Designing a minibinder against an acyl carrier protein

This site on an acyl carrier protein from Actinomycetes mixes exposed hydrocarbon side chains with serines and acidic groups. A partner has to shield the greasy parts from water without stranding polar atoms that lose their water in the process. The candidate here is an 86-residue minibinder that meets the target with its first and third helices. All structures and shifts in binding described below are computed predictions, unconfirmed by experiment.

Target sequence: MTTTTVLDELRSMLVQVLDQYGLDDVEITRETSFHDDLGLESIDLVTLGSLLVEHYGEHVNLAAFLAELDIDRVIALTVGDLVDFVIARVA

Starting binder sequence: MNPRERGNKKPFQEIFEAFYKKAKKYQKEEGKDSKELKELIEKFESLLKRFKKAEDFKEVEELKAQLAGTFDEIIEVIKEIKKANQ

A model of the two together, with the target as the first chain:
Amino acid sequence: MTTTTVLDELRSMLVQVLDQYGLDDVEITRETSFHDDLGLESIDLVTLGSLLVEHYGEHVNLAAFLAELDIDRVIALTVGDLVDFVIARVA
Amino acid sequence: MNPRERGNKKPFQEIFEAFYKKAKKYQKEEGKDSKELKELIEKFESLLKRFKKAEDFKEVEELKAQLAGTFDEIIEVIKEIKKANQ
């Protein structure tokens, strides 16, 4: 599983989340911030967490990931941070 | 209950609890002087306690929305505090 493959899969999940807002044409890169760039609310992060479990399995637990981070990192969370988290757990 | 009803509490509870712990830690360490942050965190805690006990679908969905809104307000206040401290 490559970094590029994980990023593409996360893009697909994010498009599903953003489609409900009509924002499915937004460019998504590793530097894209969930809050500042995509405008995602906390409820959207939970939806994404559920998609992660469905796709990668229960060991990819977003809540456990967030528990390891300082609040500064949670606020500034990027797509790249999530890619790295997924790769670390998909061993 | 099934995915169509969106009544699955567990993923929401886990993320909200993780956030609460981080926000509370920040409030104690960096945000002690912010009355607004303190009040929002107290509101979030109260909502979270109700959320943990809620079993009614409508109540669960309402509490999810209120927790999400309060979460986002806390984020904005913390961002303001950090900006003011620069």

Each mutant is built on the current lead, initially the starting binder, and compared with it. All changes are in the binder.

The first mutant, A23R, ranks lower than the start. Ala23, in helix 1, only grazes target Ile71, and with arginine there the binder cannot be placed reliably. A long, charged side chain probably fits poorly beside this hydrophobic target residue.

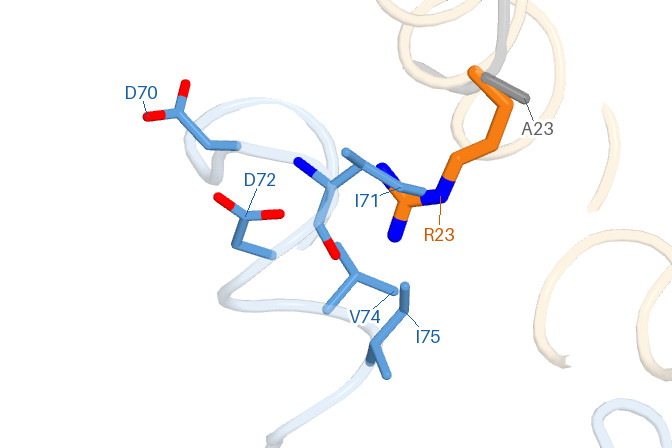
A23R laid onto the earlier design's pose, with the old side chain gray, the new one orange and target residues, including Asp70, Ile71 and Asp72, blue. In every panel, a dashed line is a polar contact in that particular model; a bond that most other predictions lack is treated as absent in the text.

E14I/K22R, both in helix 1, brings a large predicted loss. Glu14 lies at the fringe of target Asn61 and Ala63, while Lys22 hydrogen-bonds to the target backbone at Ala67 and Leu69. Arginine keeps the charge but alters the reach and shape of the donor group. Without a dependable model of the complex, neither change can be singled out.

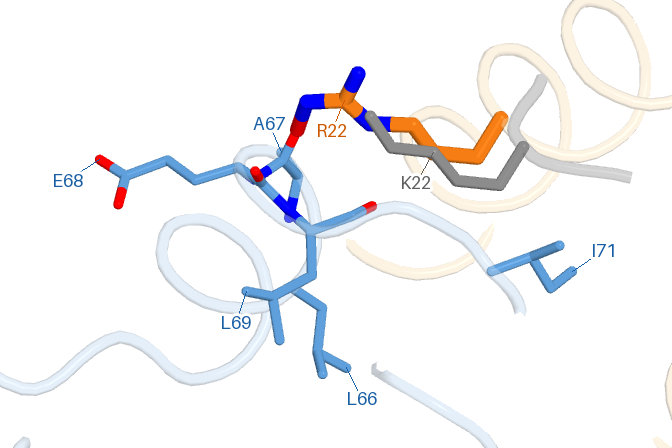
K22R beside target Leu66, Ala67, Glu68, Leu69 and Ile71.

With F71S, in helix 3, predicted binding is weaker. The binder's Phe71 rests against target Ser42, and the serine mutant has no well-defined docking position. Removing the ring likely leaves a gap that a small hydroxyl group cannot fill.

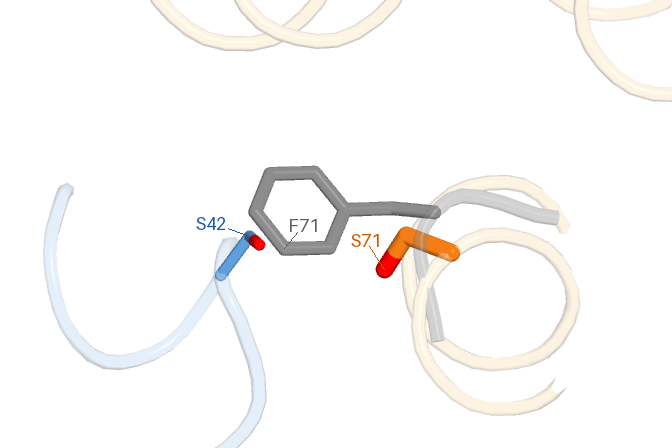
F71S next to target Ser42.

F71I/K79H also ranks lower. Besides losing the same ring, helix 3 gives up Lys79, which forms a salt bridge with target Asp36 and touches target Ile75. Histidine is shorter and mostly uncharged, so it is probably a poor substitute, but the new arrangement is uncertain and either change could be responsible.

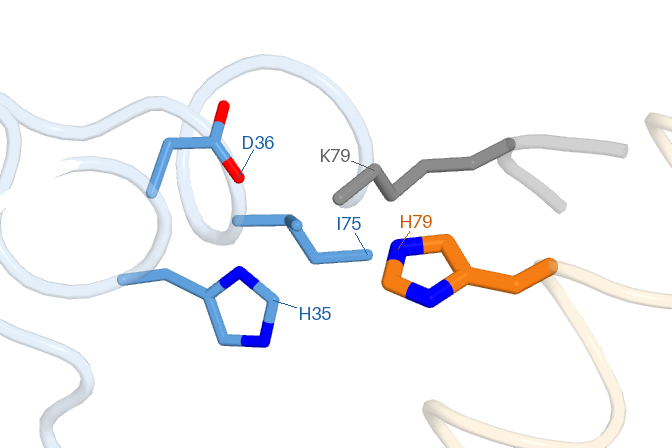
K79H with target His35, Asp36 and Ile75.

Predicted affinity is lower for A68I/D72K. In helix 3, Ala68 brushes target Ser42 and Ile43, and the binder's Asp72 sits near the like charge of target Glu41. Reversing that charge looks attractive on paper, yet no trustworthy complex emerges. Isoleucine may crowd the surface, or lysine may be unsuited to a short polar residue's place.

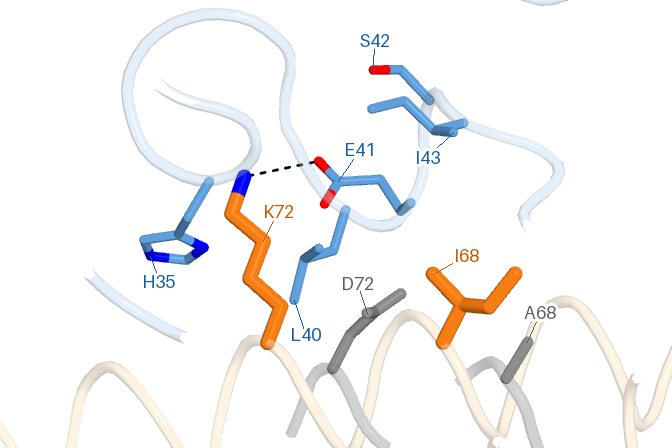
A68I/D72K near target Glu41, Ser42 and Ile43.

I15K/Y26H ranks far lower. On helix 1, Ile15 nestles among target Val46, Leu62, Ala63 and Leu66, and Tyr26 leans on target Ile71. The mutant's placement is unresolved. Burying a lysine charge in a hydrocarbon patch is a plausible cost, although the smaller ring at position 26 may contribute.

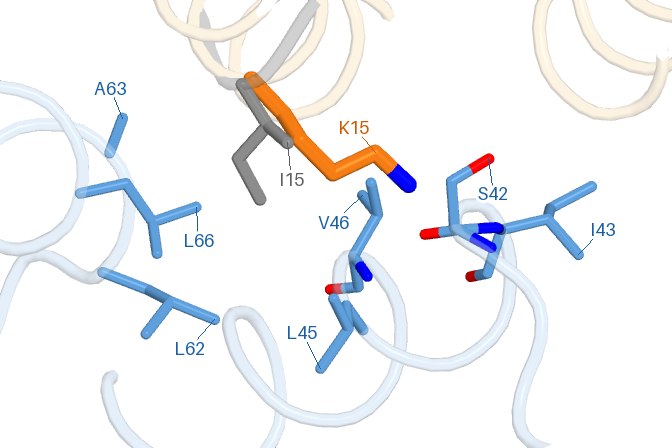
I15K laid onto the earlier design's pose, among target Val46, Leu62, Ala63 and Leu66.

P11I gives a large predicted gain. Pro11 hardly reaches target Val46 and Ser50, whereas isoleucine settles against target Ser50 and Val53. It also restores a backbone NH, which may steady helix 1. Elsewhere, binder Arg4 gains a salt bridge to target Glu54, and binder Phe19 shifts from target Ile71 to Leu45 and Leu66, though helix 3 loses some contacts. This mutant becomes the current lead.

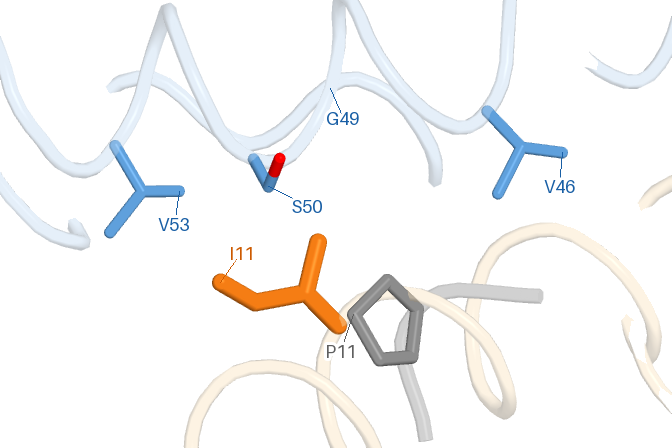
P11I facing target Val46, Gly49, Ser50 and Val53.

A65L leaves predicted binding about the same. Leucine in helix 3 turns alanine's glancing contact with target Ile43 into a full one, but the extra hydrophobic contact brings no evident advantage here. The change is set aside.

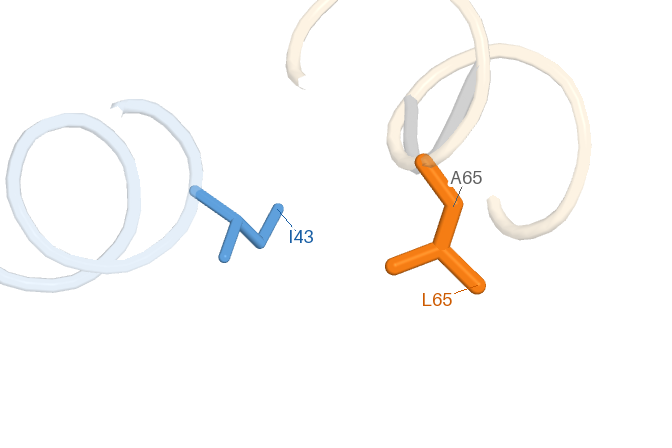
A65L beside target Ile43.

F16W is a predicted loss. Both rings lie against target Val46 from helix 1. With tryptophan, contacts around target Ser42 rearrange and binder Lys22 loses a hydrogen bond to the backbone of target Leu66. The larger ring may nudge the binder out of its seat.

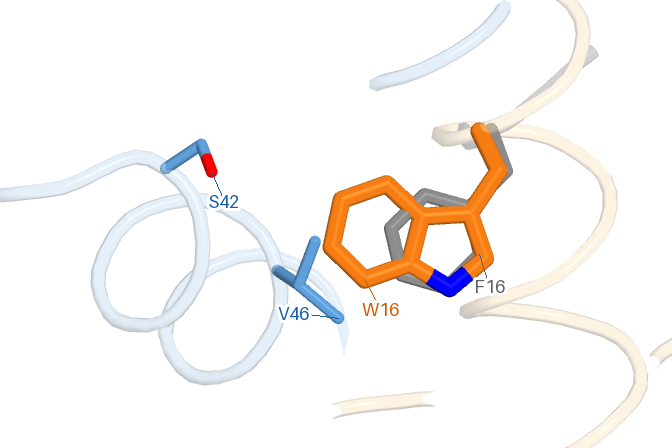
F16W with target Ser42 and Val46.

For M1L/K22L, predicted affinity is higher. Position 1, in a loop, has no lasting target contact as either residue. Lys22 in the current lead hydrogen-bonds to the backbone of target Leu66, Ala67 and Leu69; leucine gives this up and rests against target Asp70, while binder Ala18 and Phe19 gain contacts with target Ala63 and Ser42, respectively. Perhaps those bonds did not repay the cost of stripping water from lysine, though neither change is tested alone. Both are carried forward.

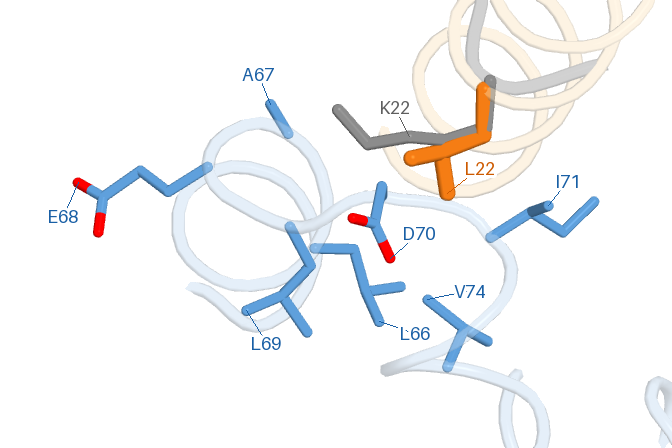
K22L along the target stretch from Leu66 to Ile71.

R4S/I11Q ranks lower than this new lead. Serine drops Arg4's salt bridge with target Glu54, and glutamine keeps Ile11's contact with target Val53 but loses Ser50. Either could loosen the early part of helix 1, one by removing a charge pair and the other by setting an amide against hydrocarbon.

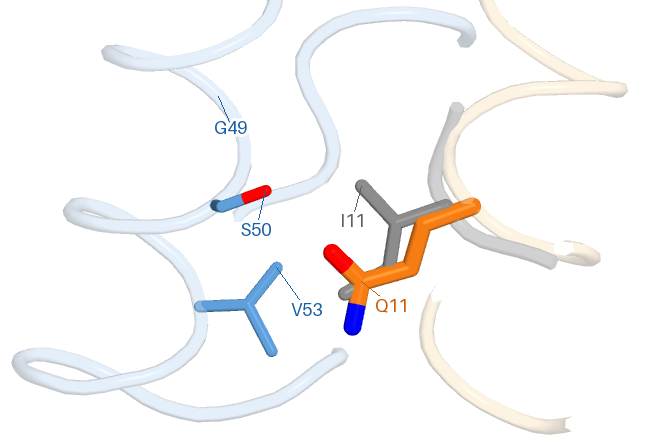
I11Q near target Gly49, Ser50 and Val53.

F12Q/D72N weakens predicted binding. Binder Phe12 touches target Val46 and Ser50, while glutamine retains only Val46. The binder's Asp72 now hydrogen-bonds to the side chain and backbone of target Ser42; asparagine keeps these bonds and adds one to target Glu41. That looks favorable, so the cost may lie at position 12 or in binder Phe19's lost contacts with target Val46 and Leu66. The contacts do not settle it.

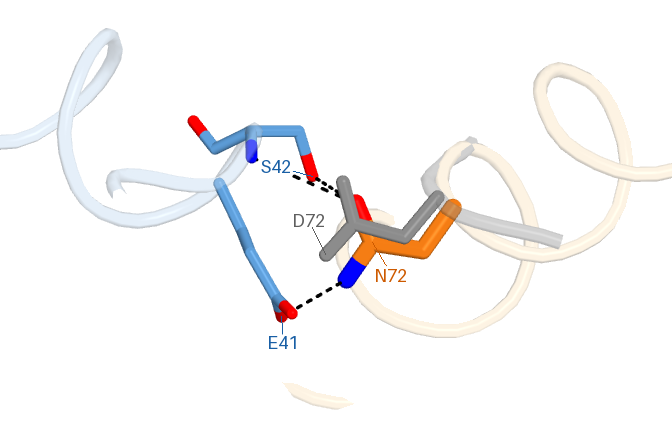
D72N with target Glu41 and Ser42.

Predicted binding is far weaker with K64H/D72I. In helix 3, histidine largely withdraws from target Ile43, which Lys64 lay against. Isoleucine removes the repulsion with target Glu41, but its side chain cannot make aspartate's hydrogen bonds to target Ser42. Helix 1 also loses polar links to target Glu54 and Asn61, suggesting that the pair disturbs the whole interface.

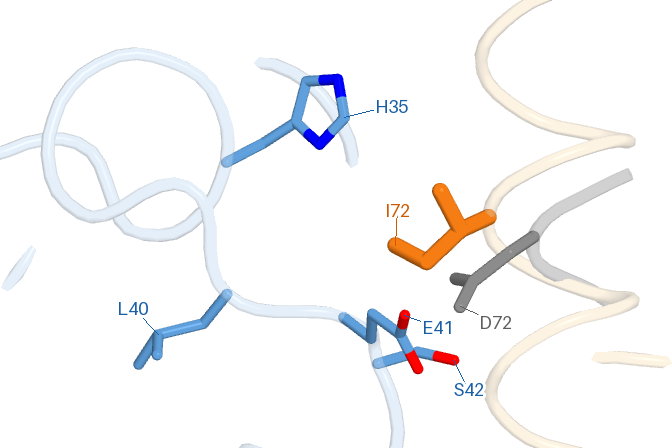
D72I among target His35, Leu40, Glu41 and Ser42.

F16A/F71A produces a large predicted loss. In the current lead, binder Phe16 covers target Val46 and binder Phe71 meets target Ile71. With both rings cut back to methyl groups, no convincing bound arrangement remains. The missing bulk probably matters to the interface, and possibly to the binder's own fold.

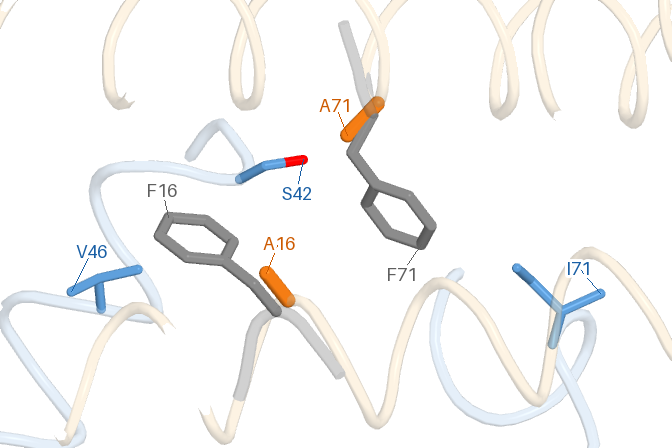
F16A/F71A with target Ser42, Val46 and Ile71.

F71E/I78M likewise ranks far lower. Phe71 and Ile78 of helix 3 both press against target Ile71, and the mutant cannot be docked with any certainty. A carboxylate beside that hydrocarbon is the likelier problem, in keeping with the loss seen for F71S, but flexible methionine may add to it.

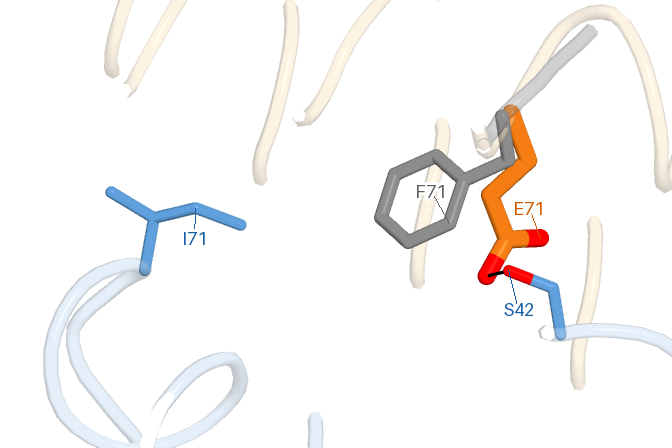
F71E near target Ser42 and Ile71.

F19Y/I78L lowers predicted affinity. Binder Phe19 touches target Ser42, Leu45, Val46 and Leu66. Tyrosine gains a hydrogen bond to the Ser42 backbone but loses both leucines, while binder Leu78 preserves isoleucine's contact with target Ile71. The new bond may be a poor trade for hydrophobic burial, although altered branching at position 78 could also matter.

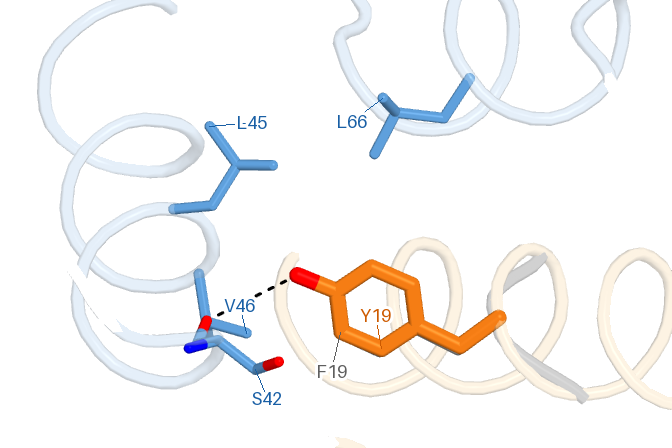
F19Y among target Ser42, Leu45, Val46 and Leu66.

N8S/I78F ranks below the current lead. Asn8, in helix 1, skims target Ser50, and serine makes no persistent contact. Phenylalanine extends position 78's reach from target Ile71 to target Asp72 and Ile75, but binder Ile15 loses target Leu62. Added bulk in one place may compromise the fit in another, though the serine's share is unknown.

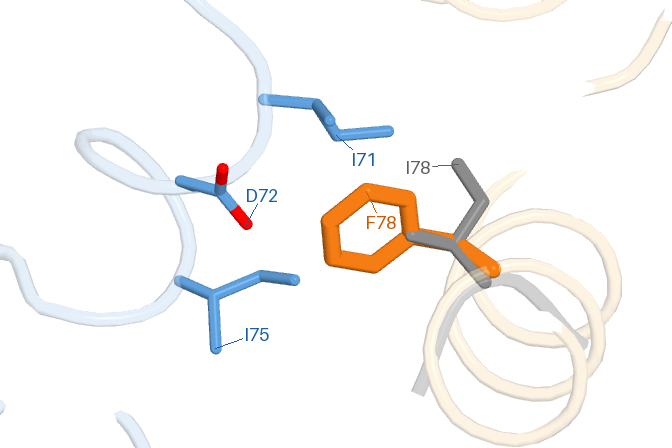
I78F beside target Ile71, Asp72 and Ile75.

With F12A/A65L, predicted binding is stronger. Alanine surrenders most of Phe12's contact with target Val46 and Ser50, while leucine engages target Ile43. Binder Asn8 now hydrogen-bonds to target Ser50 and binder Ile11 reaches target Gly49, although binder Phe19 loses target Val46 and Leu66. A smaller residue 12 may let helix 1 settle closer. A65L alone was neutral, but on an earlier lead, so a joint effect remains possible. Both changes are kept.

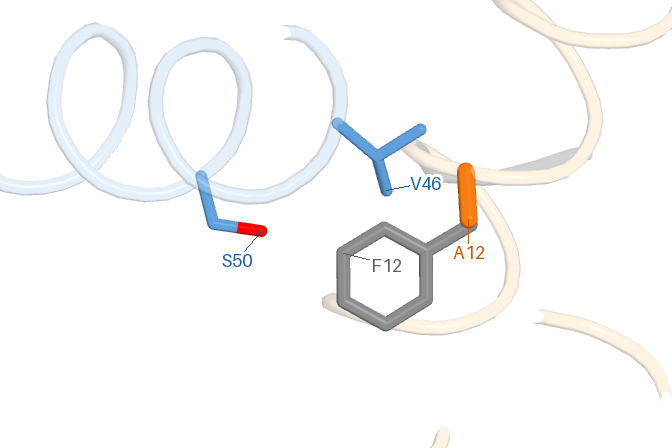
F12A with target Val46 and Ser50.

This last mutant is the best of the series. It carries M1L/P11I/F12A/K22L/A65L, ranks far higher than the start and has a confidently predicted interface.

Final binder sequence: LNPRERGNKKIAQEIFEAFYKLAKKYQKEEGKDSKELKELIEKFESLLKRFKKAEDFKEVEELKLQLAGTFDEIIEVIKEIKKANQ

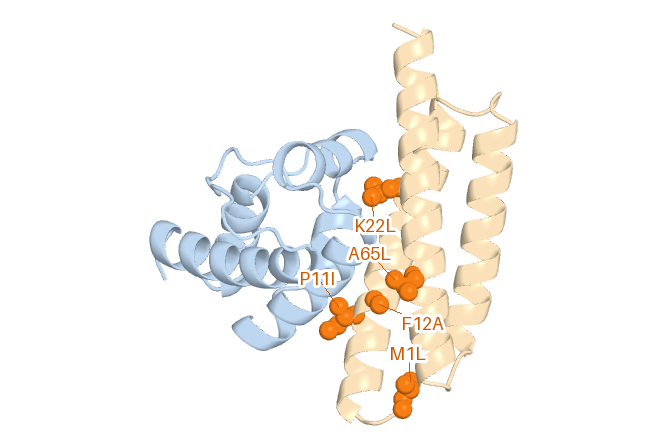
The whole final complex, with the target pale blue, the binder pale orange and side chains that differ from the start as orange spheres.

The predictions favor a binder with a closely fitted hydrophobic face. On helix 1, that means isoleucine at position 11 against target Gly49, Ser50 and Val53, the clearest single gain, together with Ile15 in the patch formed by target Val46, Leu62 and Ala63. Phenylalanines at binder positions 16 and 19 cover target Val46 and Leu45. Binder Leu22, Tyr26, Phe71 and Ile78 surround target Ile71. Support for leucine at 22 and 65, and for a small residue at 12, comes only from paired changes.

Around this face, the favored design places polar partners: binder Arg4 and Lys82 pair with target Glu54 and Asp72, and binder Asn8, Glu14 and Lys79 hydrogen-bond to target Ser50, Asn61 and His35. Binder position 72 appears to need a short hydrogen-bonding side chain for target Ser42, with aspartate tolerated despite nearby target Glu41.

The predictions argue against proline at binder position 11, charges at 15, 23 or 71, stripping away the rings at 16 and 71, and enlarging residues 16, 19 or 78, though several of these warnings also rest on paired changes. They favor an added contact or hydrogen bond only when the rest of the interface can accommodate it.